# Antibody Fv interactions with a Serratia YmgB/AriR family protein

Target, a biofilm development regulator of the YmgB/AriR family from Serratia (residues unprefixed): MRADSLSQDEIHKLKSIELIIGHCVVILLVKKMRISAENILSQIVIEMESTPDEDKFKLYRAALEFLGTNSKFPSLNNFNTSRK

Starting Fv (heavy chain H: and light chain L:, each numbered sequentially): VH: QVQLPESGPRLVKPSETLSLTCSVSGESINSDKKIWTWIRQHPGKGLEWIGNILPFGITLYSPSLKTRLTISIDTSKNQFYLRLNSATAADTAVYYCARKSRLDDGGIHQFFGFDVWGQGTTVTVSS VL: DIVMTQSPLSLPVTPGEPASISCRSSQSLLKSDGRNLLDWYLQKPGQSPQLLIYLASNRASGVPDRFSGSGSGTYFTLKISRVEAEDVGVYYCMQSYEIHRTFGQGTKVEIK

In silico complex, binder last:
């Protein structure tokens, strides 16, 4: 639940997610793309789509769930409403 | 059998919002191995990827459309949506929804491909 | 963006004869694991597109073995060993290498 009370398994999972985020940031930098929460999430989706490895796929999907649960991104509805 | 019917207005006036619905039948839209996608085909031209959405609300958008584009999902209605603001004649096309699925090659390797498509709906942007 | 260029754009064919379509990408589609992120789709007249070939060379489920894909990097080929009347339509290559997915402009195959 809270990050400051994580179990050993949760700590290991978080470290794996950190490596995935770092990997995706490096890809964005090589592609000369802006580093943003939106671009990082999009890059994680691309890496998830392209991996043949089921274990890596599950890690990428877990990273997306973690970031979607624990970070704030503009809701599509809120963003749409702001643009009226 | 999984089906992806598209629905929405066939005629849109310039500067108005193009809005479409994809209704997923035959399976839950809330799947960890599916990515829900909009693709369009301009008159006499080829296919153009618009964008996609995962059940968590995570989206990827075509850069040329991103500033006008919203894709959203409603898992309780088993639907996902396309909104394209400030429509112009260049937005006239047949619009498809498609499922991008993680497919098995008969072994441990998997990949994603657009394996199910809707029948397409024609949208005309005209005065 | 990765530009996908198909050749030819129009391909009249005689049933029973072979056919070949090429697709070139402006950047390599080859991943470090040896896979090429290039798919082929067929859109038959009046129908939605259907997946034909994935990862450059693998036939999708239900696709006849007269269809084959090959190539690597920036150049890819789709071949039909013996064209049948049901093979008419527009063939598209598509890359999944980067965030903005792009299609070739299409190759119209028709009976002549």
């Amino acid at each position: 639940m809270r990050a400051d009370s994580l179990s050993q398994d949760e700590i290991h999972k978080l470290k794996s997610i950190e490596l995935i985020i770092g990997h995706c940031v490096v890809i964005l930098l090589v592609k000369k793309m802006r580093i943003s929460a939106e671009n990082i999430l999009s890059q994680i989706v691309i890496e998830m789509e392209s991996t043949p490895d089921e274990d890596k796929f599950k890690l990428y999907r877990a990273a997306l769930e973690f970031l979607g649960t624990n970070s704030k991104f503009p809701s599509l509805n809120n963003f749409n409403t702001s643009r009226k | 059998q999984v089906q992806l019917p598209e629905s929405g207005p066939r005629l849109v006036k310039p500067s108005e919002t193009l809005s479409l619905t994809c209704s997923v039948s035959g399976e839950s839209i809330n799947s960890d191995k599916k990515i829900w996608t909009w693709i369009r085909q301009h008159p006499g031209k080829g296919l153009e990827w618009i964008g996609n959405i995962l059940p968590f609300g995570i989206t990827l958008y075509s850069p040329s459309l991103k500033t006008r584009l919203t894709i959203s999902i409603d898992t309780s209605k088993n639907q996902f949506y396309l909104r394209l603001n400030s429509a112009t004649a260049a937005d006239t096309a047949v619009y498809y929804c498609a499922r991008k699925s993680r497919l098995d090659d008969g072994g441990i390797h998997q990949f994603f491909g657009f394996d199910v498509w809707g029948q397409g709906t024609t949208v005309t942007v005209s005065s | 963006d990765i530009v996908m260029t198909q050749s030819p754009l129009s391909l009249p064919v005689t049933p029973g004869e072979p056919a070949s379509i090429s697709c070139r990408s402006s950047q390599s589609l080859l991943k470090s694991d040896g896979r090429n992120l290039l798919d082929w789709y067929l859109q038959k007249p009046g129908q939605s597109p259907q997946l034909l070939i994935y990862l450059a060379s693998n036939r999708a489920s239900g696709v006849p073995d007269r269809f084959s894909g090959s190539g690597s990097g920036t150049y890819f080929t789709l071949k039909i060993s013996r064209v049948e009347a049901e093979d008419v339509g527009v063939y598209y290559c598509m890359q999944s290498y980067e965030i903005h997915r792009t299609f070739g402009q299409g190759t119209k195959v028709e009976i002549k």

All structures and binding outcomes here are computed predictions rather than measurements.

## CDR-H2 and the light-chain loops

Step 1 makes H:L60F in CDR-H2 and L:D33N in CDR-L1. H:L60 rests on target S42 and V45, while L:D33 grazes P52. Assuming the binder acquires both edits, the complex is predicted to be more stable, and this variant becomes the current lead. H:F60 keeps the leucine's contacts and also reaches L41, while L:N33 lies lightly against S50. The ring may cover the helix better, and removing a negative charge may suit this acidic region, but the two effects cannot be separated.

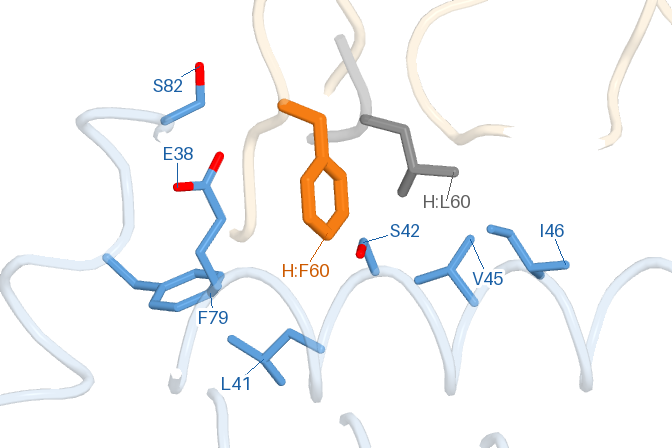
H:L60F beside L41, S42 and V45, with the old side chain gray, the new one orange and target residues blue. Each close-up shows one of several predicted models, with close polar atoms joined by dashes; the text counts only contacts that most of the models share.

Step 2 introduces L:Y97A and L:I99T in CDR-L3. L:Y97 lies against target K31, and L:I99 against S42 and V45. If these edits are made, binding is likely to be poorer, so neither is kept. L:A97 only brushes I46, L:T99 contacts S42, V45 and I46, and L:K31 comes near the like-charged target K31. Losing the ring and placing a polar group on a largely nonpolar patch are both plausible costs.

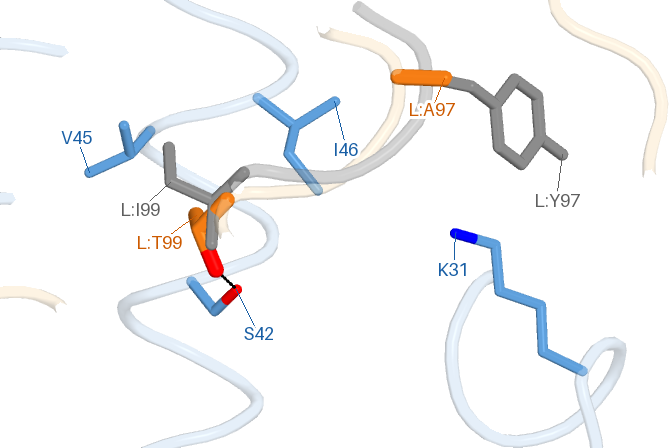
L:I99T and L:Y97A with target K31, S42, V45 and I46.

Step 3 combines H:T59L in CDR-H2 with L:E98V in CDR-L3. H:T59 hydrogen-bonds to N80, and L:E98 makes marginal contact with I46. The computed call is worse, and the current lead stands. The binding pose shifts, leaving H:L59 loosely near S75 and N77 and L:V98 still marginal at I46. Leucine cannot replace the threonine hydroxyl, which may contribute to the decline.

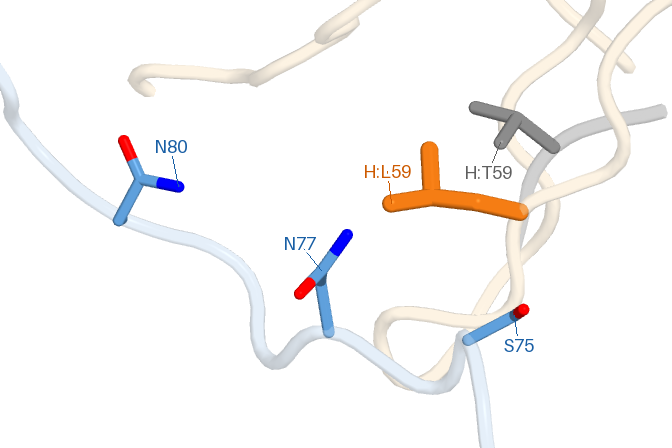
H:T59L with S75, N77 and N80.

## Heavy-chain contacts around R61 and E49

Step 4 makes H:D32N in CDR-H1, together with H:T59N and H:F60I. H:D32 holds R61 through packing, a salt bridge and a backbone hydrogen bond; H:T59 bonds to N80; and H:F60 covers L41, S42 and V45. These edits are expected to weaken the complex greatly and are dropped. H:N32 retains only packing on R61, H:N59 has no stable partner, and H:I60 misses L41. H:K33 also loses E54 and F57, and H:R102 its bond to T51. Neutralizing the partner of R61 is a reasonable suspect among several.

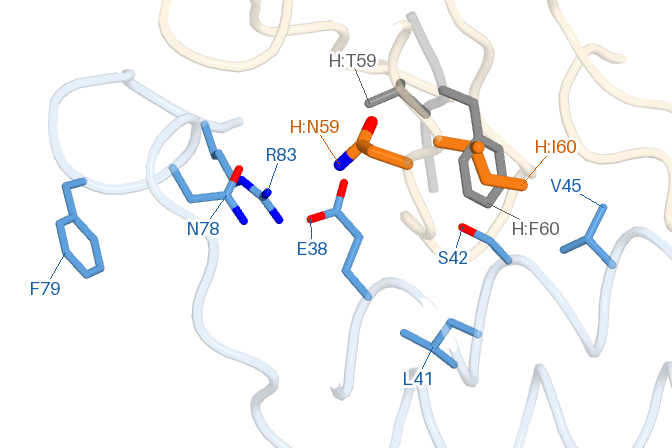
H:F60I and H:T59N, with target residues including L41, S42, V45 and N78.

Step 5 replaces phenylalanines through H:F56L in CDR-H2 and H:F111V in CDR-H3. H:F56 spans R61, L64, E65 and T69, while H:F111 sits on E49 and F57. Put simply, the modelled binder sticks far less tightly, and the variant is discarded. H:L56 keeps only E65, and H:V111 scarcely reaches E49. The smaller side chains apparently cannot cover the surfaces that the rings do.

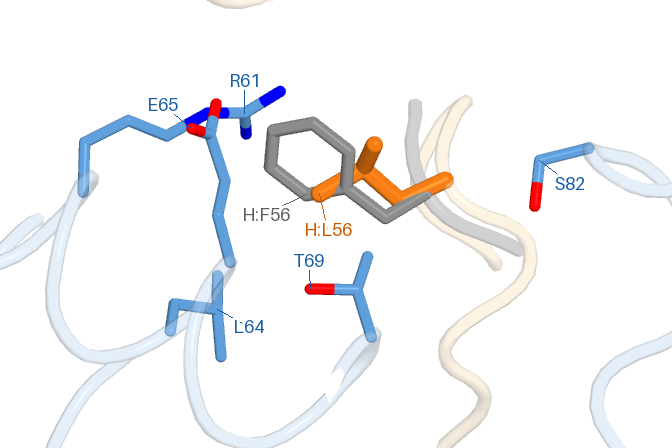
H:F56L with R61, L64, E65 and T69.

Step 6 pairs H:F56E with H:R102I in CDR-H3. H:F56 has the same broad footprint, while H:R102 bonds to the T51 backbone, forms a salt bridge with E54 and lies on F57. With both edits, the predicted complex is less stable, so the current lead is retained. H:E56 pairs with R61 but sits near the like-charged E65. H:I102 packs against M48, E49 and F57, and H:L103 also meets F57. These gains seem not to repay the lost ring and the arginine's polar bonds.

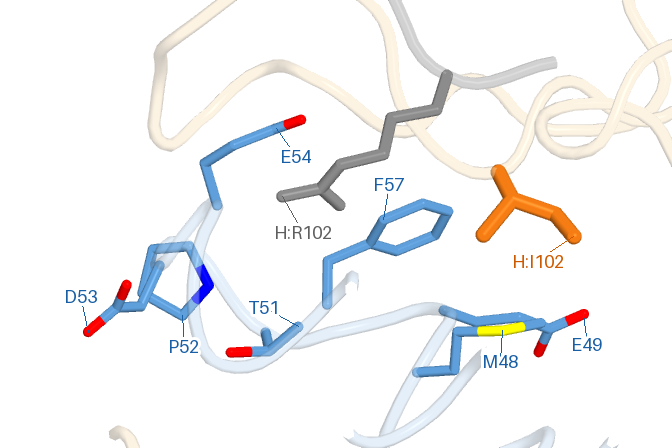
H:R102I with M48, E49, T51, E54 and F57.

Step 7 applies H:L54V and H:F56L in CDR-H2 and H:K100L in CDR-H3. H:L54 touches V45, H:F56 covers the patch around L64, and H:K100 forms a salt bridge with E49. If all three are made, binding is likely to be poorer, and none is carried forward. H:V54 contacts L64 instead, H:L56 again keeps only E65, and H:L100 merely skims E49, which H:I35 no longer packs against. Reduced coverage and a missing countercharge probably both matter.

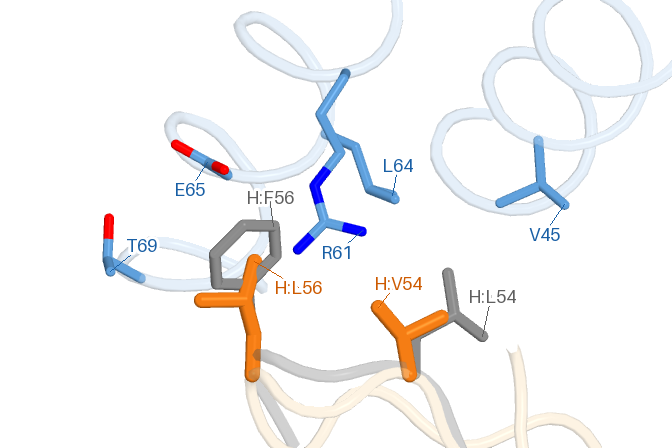
H:F56L and H:L54V with V45, R61, L64, E65 and T69.

## The surface around S50 and P52

Step 8 makes H:H109K in CDR-H3, where the histidine rests on E54. The predicted call is no real difference, and the current lead stays. H:K109 only grazes T51 and P52, forming no salt bridge. H:Q110 gains contact with S50 and H:F111 a backbone hydrogen bond with E49, while L:R35 loses its bond to the S50 backbone. These changes may roughly cancel.

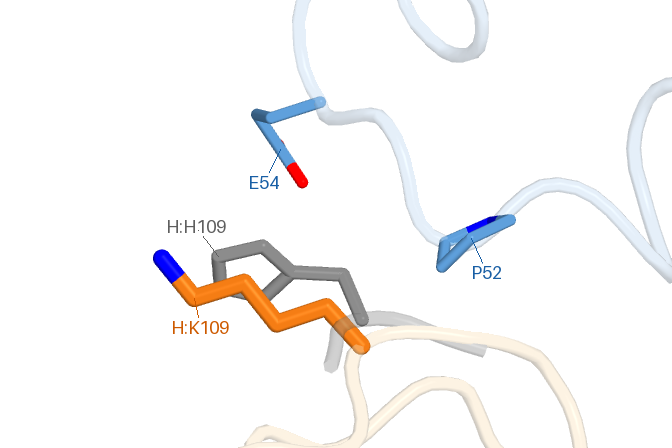
H:H109K with P52 and E54.

Step 9 introduces L:L37Y in CDR-L1, where the leucine just reaches S50. This edit is expected to weaken the complex and is not retained. L:Y37 packs on S50, H:H109 meets P52, and H:Q110 and H:F111 gain as in step 8. However, L:K31 loses its salt bridge with E47, and L:R35 loses both S50 and P52. The bulkier ring may displace its own loop from the target.

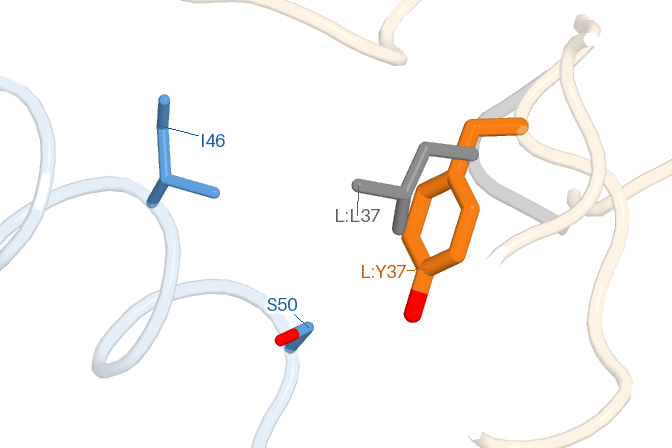
L:L37Y with I46 and S50.

Step 10 makes H:I108W and H:H109Y in CDR-H3. H:I108 brushes P52, and H:H109 lies on E54. In short, the binder is predicted to hold the target less tightly, so both edits are set aside. H:W108 finds no consistent contact, and H:Y109 stays on E54. The added bulk brings no new partner, but the contacts do not otherwise explain the decline.

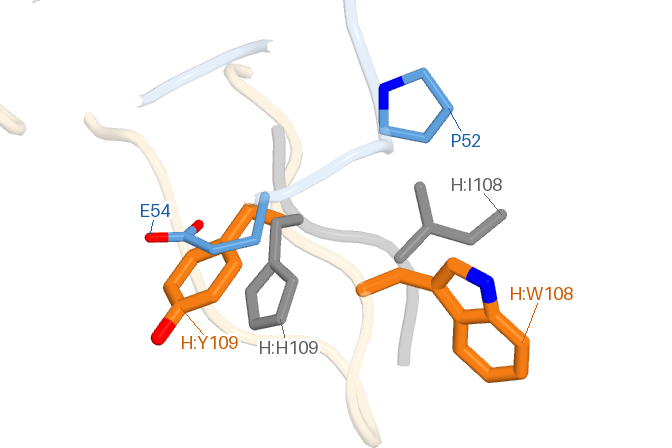
H:H109Y and H:I108W with P52 and E54.

## CDR-H2 and CDR-H3

Step 11 combines H:Y61G in CDR-H2 with H:K100T and H:R102K. H:Y61 lightly touches N80, H:K100 pairs with E49, and H:R102 engages T51, E54 and F57. Assuming the binder takes on this set, the complex is predicted to be far less stable, and the current lead stands. No reliable binding pose emerges, so new contacts cannot be assigned. Possible causes include the lost charge at E49, lysine's more limited hydrogen bonding and a loop loosened by glycine.

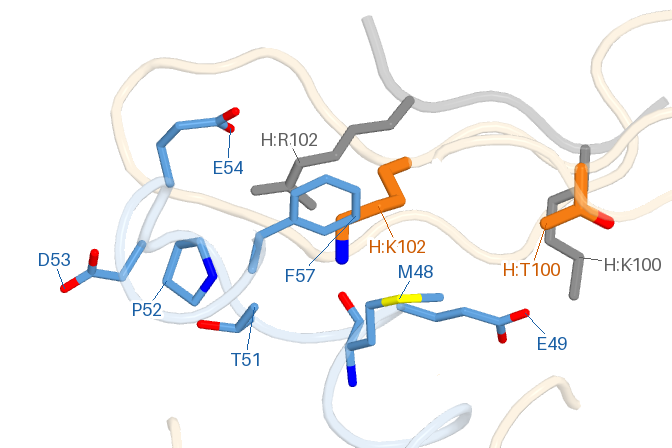
H:R102K and H:K100T laid onto the earlier design's pose, with E49, T51, E54 and F57.

Step 12 makes H:P55I in CDR-H2, where the proline has slight contact with R61. With this edit, binding is likely to be better, and the variant becomes the current lead. H:I55 is still only marginally in touch with R61. Elsewhere, H:D32 replaces H:K33 against F57, and H:Y61 meets R83. The benefit appears indirect, perhaps because removing proline's backbone constraint lets neighboring loops settle differently.

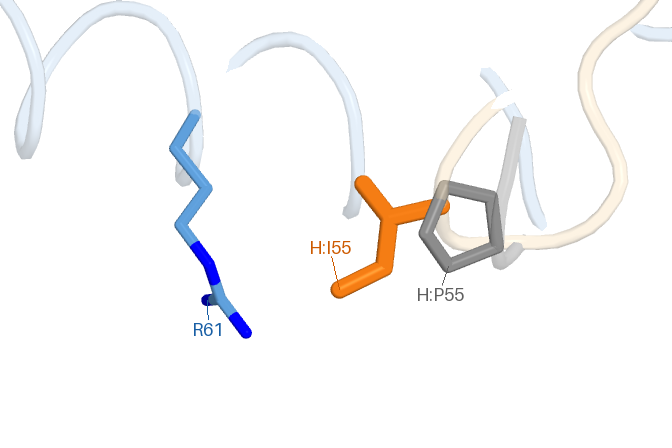
H:P55I with R61.

Step 13 introduces H:G57D in CDR-H2, with H:K100R and H:H109K. H:G57 has no regular partner, H:K100 pairs with E49, and H:H109 now skims T51, P52 and E54. The computed call is better, and all three edits enter the current lead. H:D57 forms a salt bridge with R83, H:R100 preserves the one with E49, and H:K109 packs on P52 and E54. H:K33 loses E54, and H:Y61 loses R83. The new charge pair is a plausible contributor, but no edit can be credited individually; H:H109K alone made little difference on an earlier lead.

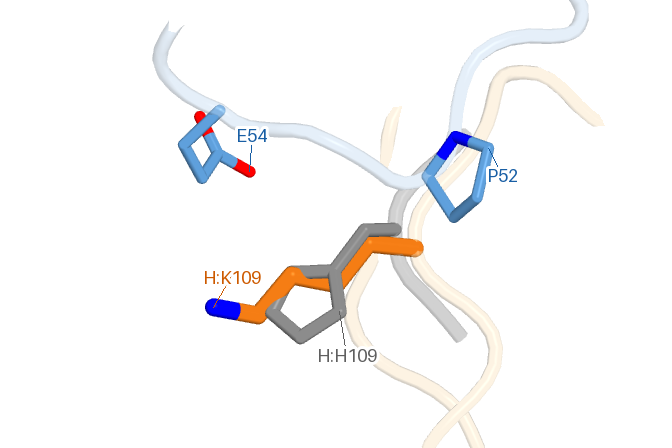
H:H109K with P52 and E54.

## CDR-L1 and CDR-H1

Step 14 makes L:K31R in CDR-L1, where the lysine forms a salt bridge with E47. This edit is expected to leave the strength of the complex about unchanged, and it is not adopted. L:R31 gives up E47 and approaches the like-charged target K31. The contacts would suggest a penalty, so this salt bridge may contribute little.

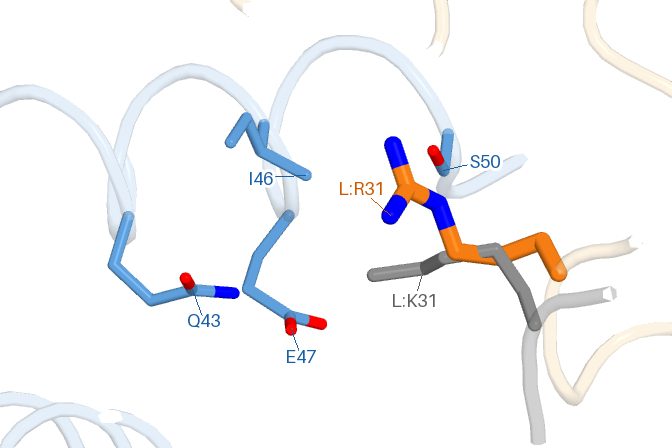
L:K31R with Q43, I46, E47 and S50.

Step 15 makes H:I29V in CDR-H1, at a position with no lasting target contact. Put simply, the modelled binder sticks about as it did before, and the current lead is kept. H:V29 also stays clear of the target, which probably explains why trimming the side chain has little effect.

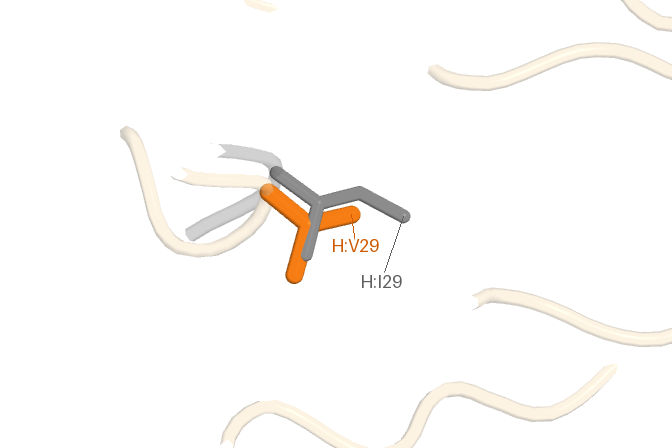
H:I29V, with no target residue close enough to be drawn.

## The resulting interface

The best design comes from step 13 and carries H:P55I, H:G57D, H:L60F, H:K100R, H:H109K and L:D33N. Its interface is modelled with confidence, and it is predicted to bind far better than the starting Fv.

Best design: VH: QVQLPESGPRLVKPSETLSLTCSVSGESINSDKKIWTWIRQHPGKGLEWIGNILIFDITFYSPSLKTRLTISIDTSKNQFYLRLNSATAADTAVYYCARRSRLDDGGIKQFFGFDVWGQGTTVTVSS VL: DIVMTQSPLSLPVTPGEPASISCRSSQSLLKSNGRNLLDWYLQKPGQSPQLLIYLASNRASGVPDRFSGSGSGTYFTLKISRVEAEDVGVYYCMQSYEIHRTFGQGTKVEIK

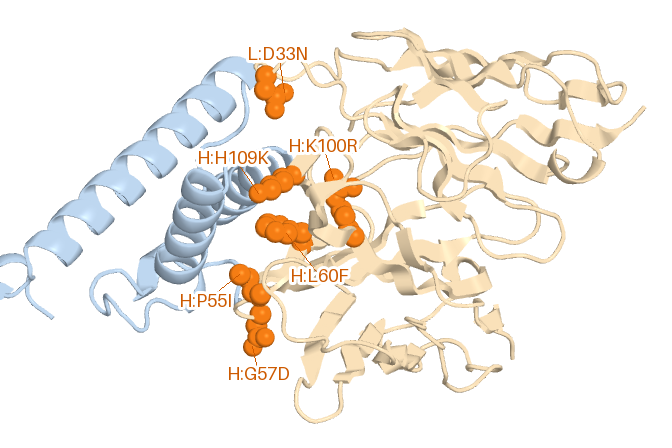
The whole complex, with the target pale blue, the binder pale orange and side chains that differ from the start as orange spheres.

The predictions favor aromatic coverage of the target's helices: H:F56 across R61, L64, E65 and T69, H:F60 on L41, S42 and V45, and H:F111 on M48, E49 and F57. L:Y97 against target K31 and the nonpolar L:I99 against V45 and I46 extend this coverage.

They also favor matched charges: a basic residue at H:100 for E49, arginine at H:102 for E54 and the T51 backbone, and aspartates at H:32 and H:57 for R61 and R83. Isoleucine is preferred to proline at H:55, and the best design retains H:T59 and has the neutral L:N33 bonding to the S50 backbone. Most of these preferences rest on combined edits and are therefore inferences.

The models argue against shrinking the contact aromatics, neutralizing the partners of E49, E54 and R61, placing an acid beside E65, or adding large rings at L:37 or the H:108–H:109 pair near S50 and P52.